# Side-chain changes in a minibinder against an actinomycete ester cyclase

Target, an ester cyclase from Actinomycetes (possibly a single domain): MPDASITIEDSVEQGDTIWVRLRVQGTATGPFFGPPSGRRIDITLIDIARVVDGRIAEHWGVPDRFAILAQTGVLDHPNTSTE

Starting binder, 67 residues: MKLKLTINFPLEEDTTLEEVKEQFRSALPDLKEQLKERGVTDSKVRAYLAAFAFAAIFFIKFFFNNQ

Modelled complex:
């Protein structure tokens, strides 16, 4: 089974600007997340681009950073440093 | 426009960062074709590919290099 995926969910075009909603999913199973824990990550990203003559003239990327912090446990108080 | 285009990335315990980057790069031609099949014009395909690349870079940053 794939452990991670990127989904382009939907978009809205207004003039020459395209707004894209994406979803990134995965399970923390590698060494970069500590011991395998089965923790699920499921976040939304918004990407906005203005296209002129087939080129990206402007670009904004906005990840749901609070969801990332909450889902990874970063906002928890780590008081387990007795070892 | 409702797309729901999912790209899956098989990851194993020993999958390297370079292998993941290659999987992202190798997905681009198929993604481009699927966008065109959904009616995305050639002039706008680059915006969707940029969106995919942003998500891929973000995934790499937060799944492989940060806890």
């Amino acid at each position: 089974m794939p452990d991670a995926s990127i989904t382009i969910e939907d978009s809205v075009e207004q003039g020459d600007t395209i707004w894209v909603r994406l979803r990134v999913q995965g399970t923390a199973t590698g060494p970069f997340f500590g011991p395998p824990s089965g923790r699920r990550i499921d976040i939304t990203l918004i990407d906005i681009a203005r296209v002129v003559d087939g080129r990206i003239a402007e670009h904004w990327g906005v990840p749901d950073r609070f969801a990332i912090l909450a889902q990874t446990g970063v906002l928890d108080h780590p008081n387990t440093s007795t070892e | 426009m409702k797309l729901k285009l999912t790209i899956n990335f098989p990851l194993e315990e020993d999958t390297t960062l370079e292998e993941v980057k290659e999987q992202f790069r190798s997905a681009l031609p198929d993604l481009k074709e699927q966008l065109k099949e959904r009616g995305v014009t050639d002039s706008k395909v680059r915006a969707y590919l940029a969106a995919f690349a942003f998500a891929a870079i973000f995934f790499i940053k937060f799944f492989f290099n940060n806890q």

The site is largely a hydrophobic sheet surface. The binder's strand pairs with the target strand carrying Ile6 and Ile8, while its second helix runs from target Glu13 and Ile18, across Val20, Leu22 and Leu45, to Phe32 and Ile68. All structures and binding effects described here are computed, not measured. Changes carry forward only when a trial improves on the running best, initially the starting binder.

## Trial 1: Leu5Ser and Phe63Gln

Following Leu5Ser and Phe63Gln, the complex shows greatly impaired predicted binding. Binder Ser5 keeps the backbone hydrogen bond to target Ile8, while Gln63 trades packing on target Phe33 and Ile41 for hydrogen bonds to Thr27 and Thr29. Both changes remove hydrophobic bulk, a possible cost that cannot be assigned to either alone.

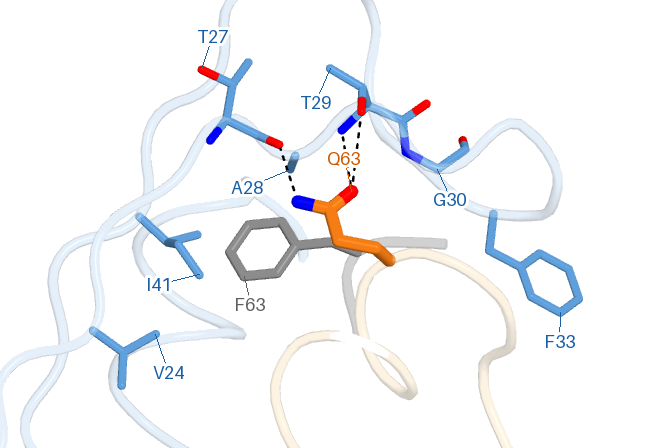
Phe63Gln near target Thr27, Thr29, Phe33 and Ile41, with the old side chain gray, the new one orange and target residues blue. Only one of the repeated predictions is pictured each time, with dashes for its possible hydrogen bonds; a bond that most other predictions lack is treated as absent in the text.

## Trial 2: Leu31Ile and Ala55Val

In the Leu31Ile/Ala55Val variant, modelled binding is weaker than in the running best. On the binder's first helix, Ile31 largely loses contact with target Ile8. On the second, Val55 reaches beyond target Ile6 to Leu22 and Leu45, but its branched side chain may crowd the interface and suits helices less than alanine.

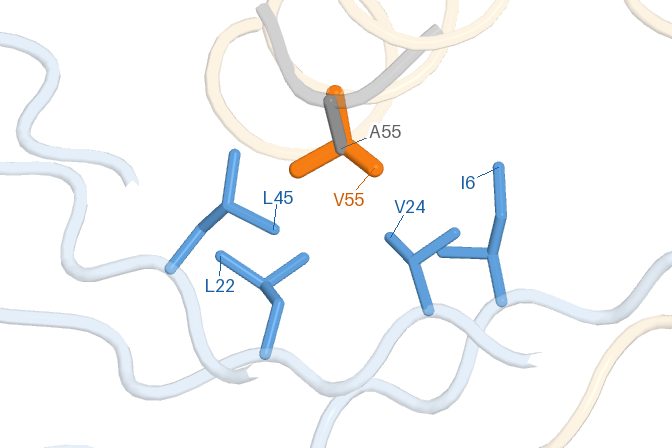
Ala55Val with target Ile6, Leu22 and Leu45.

## Trial 3: Tyr48Asn and Phe62Leu

Carrying Tyr48Asn and Phe62Leu, the binder is predicted to bind far less well. No reliable bound arrangement emerges, so the new contacts are unknown. Binder Tyr48 ordinarily hydrogen-bonds to target Ser11 and covers Ile18 and Val20, a reach asparagine probably lacks. Binder Phe62 ordinarily rests on target Ile68.

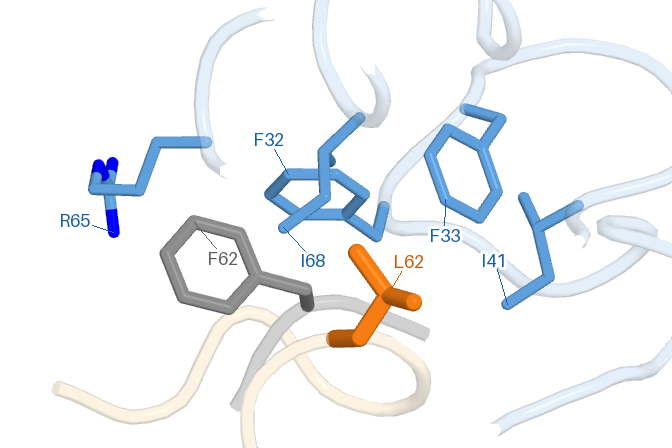
Phe62Leu with target Phe32, Phe33 and Ile68.

## Trial 4: Arg46Leu and Phe59Leu

Following Arg46Leu and Phe59Leu, the binder is expected to bind more tightly, and this design becomes the running best. Binder Leu46 gives up a hydrogen bond to the target Gly54 backbone but packs against Arg55 as well as Ile56, perhaps also easing charge repulsion. Binder Leu59 keeps target Ala4 and Val24 and adds Ile6. Either change could supply the gain.

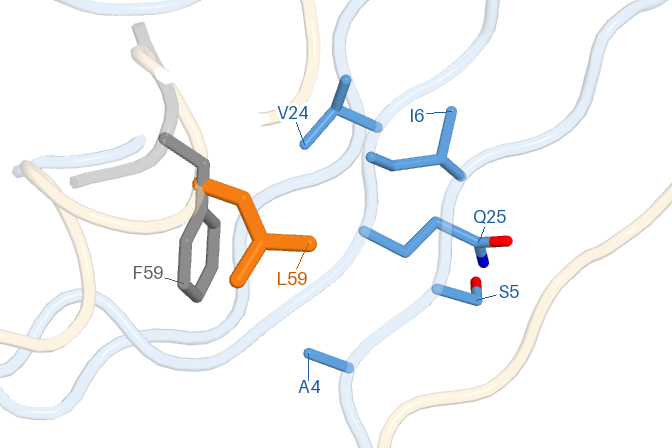
Phe59Leu with target Ala4, Ile6 and Val24.

## Trial 5: Met1Asn and Phe54Val

The net prediction for Met1Asn and Phe54Val is poorer binding. The binder's N-terminus loses backbone hydrogen bonds to target Ser11 and Glu9, suggesting a frayed strand pairing. Binder Val54 still meets target Asp47 and His59 but no longer reaches Leu45 or Gly61.

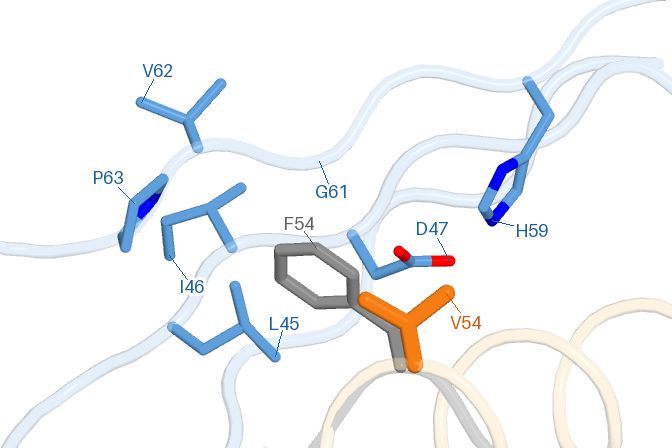
Phe54Val with target Leu45, Asp47, His59 and Gly61.

## Trial 6: Ala55Trp and Leu59Met

With Ala55Trp and Leu59Met, the modelled complex shows severely impaired binding. Binder Trp55 leaves target Ile6 for Leu45, Asp47 and Gly61 to Pro63, apparently displacing binder Phe54 from Leu45 and Asp47. Binder Met59 retains only target Val24. The large indole probably disturbs the seating of the helix.

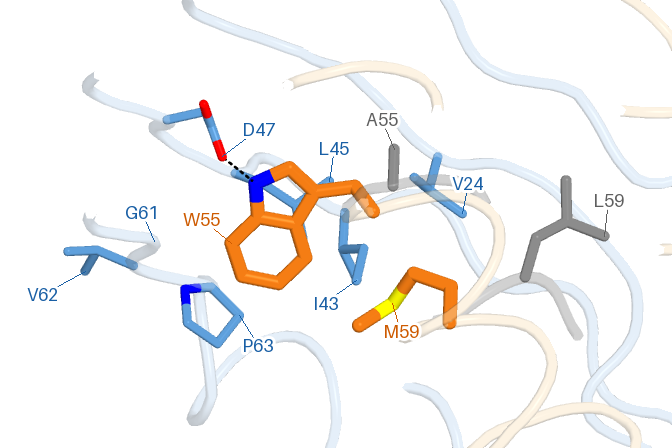
Ala55Trp and Leu59Met with target Val24, Leu45, Asp47 and Pro63.

## Trial 7: Leu59Tyr and Phe62Leu

In the Leu59Tyr/Phe62Leu variant, computed binding is about as strong as in the running best. Binder Tyr59 keeps target Ala4 and Val24 but loses Ile6. Binder Leu62 exchanges packing on target Phe32, Ile41, Ile43 and Ile68, and backbone hydrogen bonds nearby, for Phe33. Its tolerance here points to Tyr48Asn as the likelier liability in trial 3.

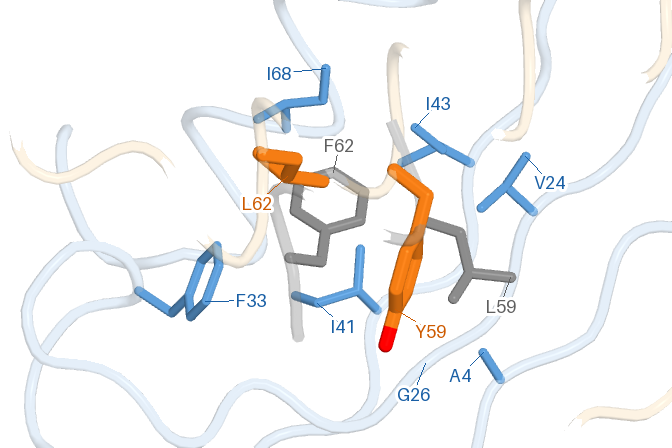
Leu59Tyr and Phe62Leu with target Ala4, Val24, Phe33 and Ile68.

## Trial 8: Leu46Phe and Phe63His

Carrying Leu46Phe and Phe63His, the binder is essentially unchanged in predicted binding. Binder Phe46 only grazes target Gly54 and Ile56, losing leucine's packing. Binder position 63 swaps a backbone hydrogen bond to target Thr29 for a histidine bond to the target Met1 backbone. A loss and a gain may cancel.

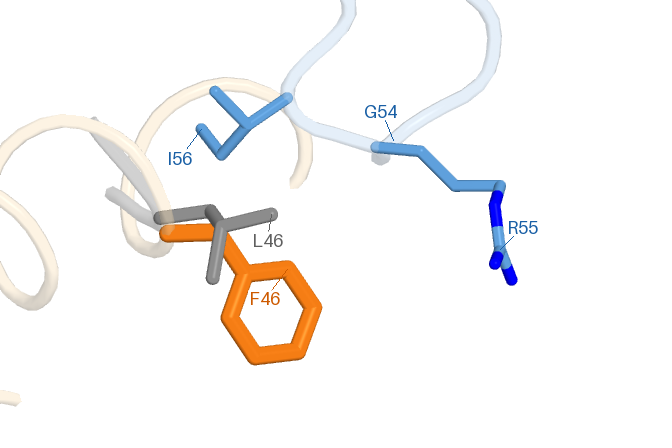
Leu46Phe with target Gly54, Arg55 and Ile56.

## Trial 9: Tyr48Glu and Ala51Pro

Following Tyr48Glu and Ala51Pro, the binder is expected to bind much less tightly, and its placement on the target is uncertain. Binder Glu48 would bring charge to target Ile18 and Val20. Proline could distort the helix where binder Ala51 meets target Val20, Leu22 and Asp47.

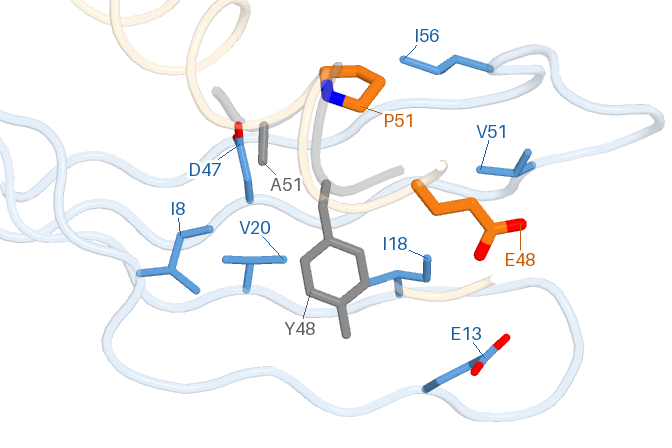
Tyr48Glu and Ala51Pro with target Ile18, Val20 and Asp47.

## Trial 10: Lys21Ile and Lys44Arg

The computed result for Lys21Ile and Lys44Arg is largely unaffected binding. Binder position 21 makes no lasting target contact with either residue. Binder Arg44 preserves the salt bridge to target Glu13 and packing on Ile18, and its added hydrogen bond to the Gly15 backbone brings no evident benefit.

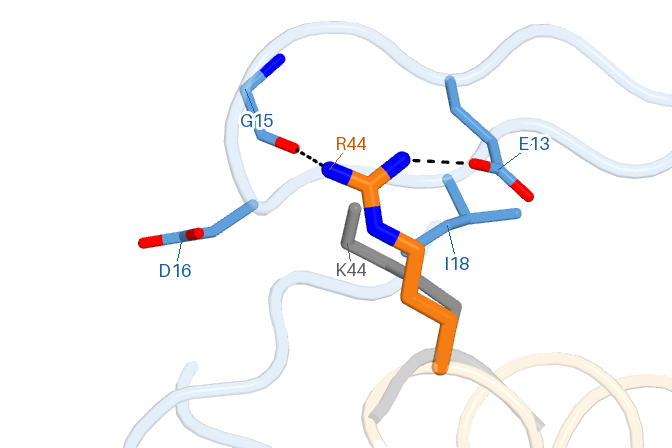
Lys44Arg with target Glu13, Gly15 and Ile18.

## Trial 11: Ala51Arg and Phe63Trp

Following Ala51Arg and Phe63Trp, the complex shows impaired predicted binding. Binder Arg51 forms a salt bridge with target Asp47 but abandons Val20 and Leu22, while Trp63 settles against target Met1 and Phe32. Binder Leu46 and Ala47 also lose their packing, suggesting that arginine lifts this end of the helix.

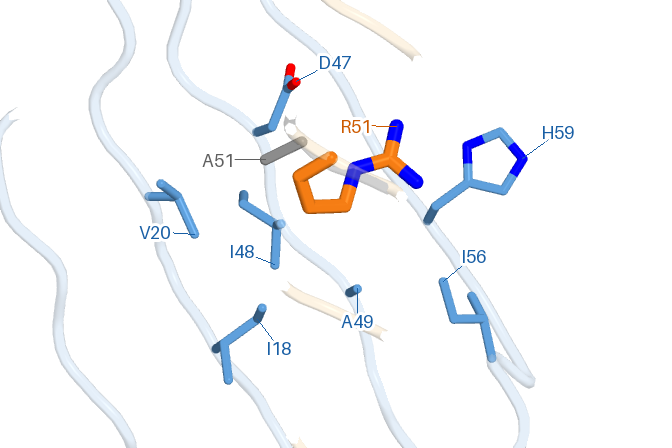
Ala51Arg with target Val20, Asp47 and His59.

## Trial 12: Ala51Phe and Phe62Val

In the Ala51Phe/Phe62Val variant, modelled binding is weaker than in the running best. Binder Phe51 spreads onto target Ile18, Ile48 and Ala49 but loses Leu22. Binder Val62 leaves phenylalanine's hydrophobic patch and merely brushes target Phe33. Crowding at one position and lost coverage at the other may both contribute.

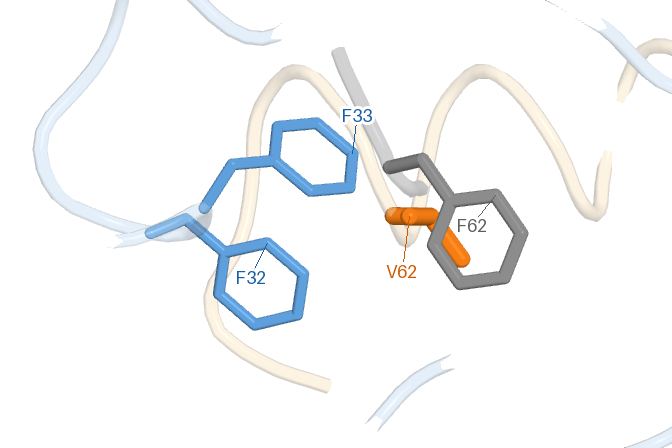
Phe62Val with target Phe32 and Phe33, the old binder superposed on the new pose.

## Trial 13: Asn8Arg and Ala51Leu

Carrying Asn8Arg and Ala51Leu, the binder is impaired in predicted binding. Binder strand position 8 scarcely meets target Ala4 and Ser5 in either form. Binder Leu51 trades target Leu22 for Ala49, and binder Leu46 and Ala47 again lose their packing. Even a hydrophobic replacement for Ala51 seems too large.

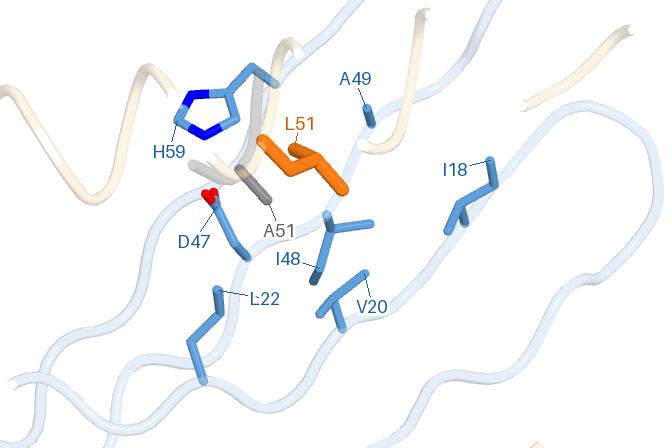
Ala51Leu with target Val20, Leu22, Asp47 and Ala49.

## Trial 14: Phe54Asn and Phe62Met

With Phe54Asn and Phe62Met, the binder is expected to bind about as tightly as the running best. Binder Asn54 loses target Leu45 and Gly61 but hydrogen-bonds to Asp47, which may compensate in a way valine cannot. Flexible binder Met62 keeps target Ile41 and Ile68 and adds Phe33.

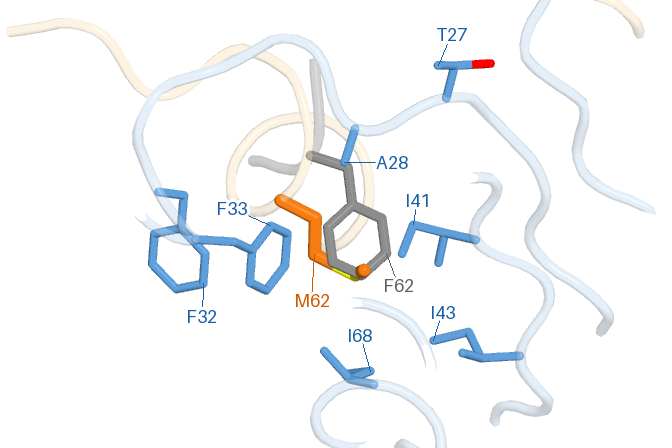
Phe62Met with target Phe33, Ile41 and Ile68.

## Trial 15: Leu5Ile and Phe54Arg

The net prediction for Leu5Ile and Phe54Arg is little change in binding. Binder Ile5 stays hydrophobic and keeps the backbone bond to target Ile8. Binder Arg54 still lies along target Leu45 and Gly61, while forming a salt bridge with Asp47 and a hydrogen bond to His59. Polar contacts apparently can replace the ring here.

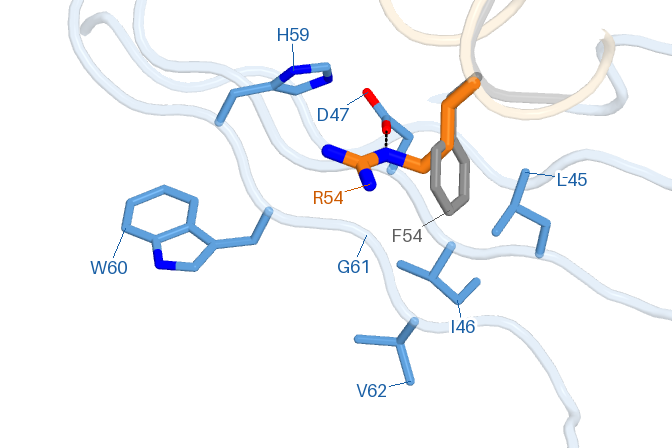
Phe54Arg with target Leu45, Asp47, His59 and Gly61.

## Trial 16: Lys2Arg and Phe63His

Following Lys2Arg and Phe63His, the complex shows improved predicted binding, and this design becomes the running best. Binder Arg2, like lysine, only skims target Glu9 and Asp10. Binder His63 hydrogen-bonds to the backbone of target Met1, which also gains contacts with binder Leu11 and Phe62. These contacts appear in trial 8 too, where Leu46Phe may mask their value, although a contribution from Arg2 cannot be excluded.

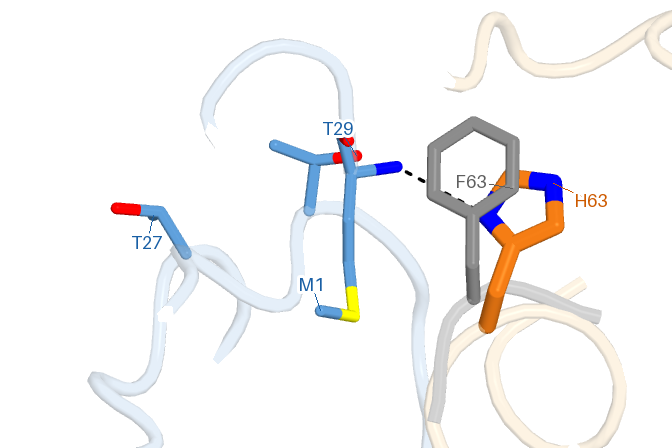
Phe63His with target Met1, Thr27 and Thr29.

## Trial 17: Lys44Arg and Ala50Glu

In the Lys44Arg/Ala50Glu variant, computed binding roughly matches the running best. Binder Arg44 again keeps the salt bridge to target Glu13 and reaches the Gly15 backbone. Binder Glu50, like alanine, has only marginal contact with target Asp47 and Ile56, which may explain why its charge is tolerated.

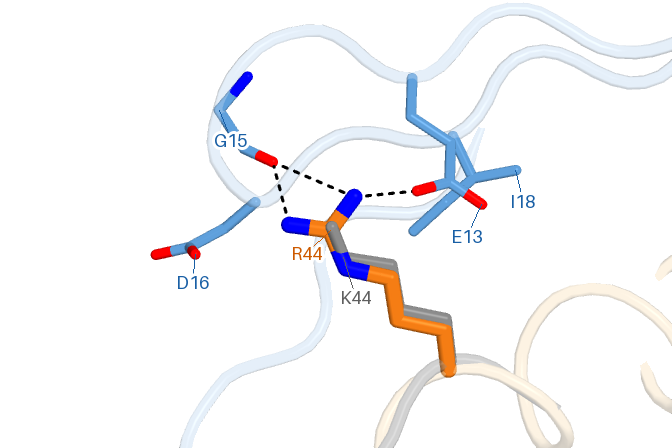
Lys44Arg with target Glu13, Gly15 and Ile18.

## Final design and target preferences

The best design, from trial 16, carries Lys2Arg, Arg46Leu, Phe59Leu and Phe63His. It has a confidently modelled interface and is predicted to bind better than the starting binder.

Final binder: MRLKLTINFPLEEDTTLEEVKEQFRSALPDLKEQLKERGVTDSKVLAYLAAFAFAAIFLIKFHFNNQ

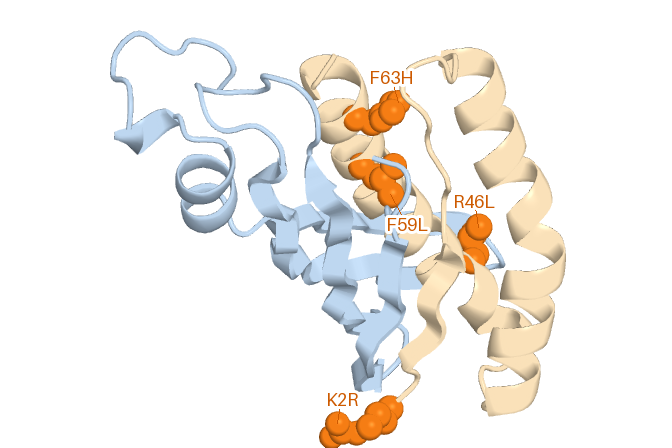
The final complex, with the target pale blue, the binder pale orange and side chains differing from the start as orange spheres.

Because every trial pairs changes, preferences at single positions remain inferences. The predictions favor an intact binder strand paired along target Ala4 to Ser11, with a hydrophobic residue at binder position 5, and a helix seated closely on the sheet. That seating appears to need binder Tyr48 over target Ser11, Ile18 and Val20, and alanines at binder positions 51 and 55, facing target Val20, Leu22 and Ile6.

Around this core, the predictions favor binder leucines at 46, against target Ile56, and at 59, against target Ala4, Ile6 and Val24, with histidine at 63 reaching target Met1. Binder position 44 accepts lysine or arginine opposite target Glu13. Binder position 54 accepts phenylalanine or a polar partner for target Asp47, and 62 accepts phenylalanine, leucine or methionine. The changes to avoid are replacing binder Tyr48 with a smaller polar residue, enlarging Ala51 or Ala55, and probably placing valine at 54 or 62.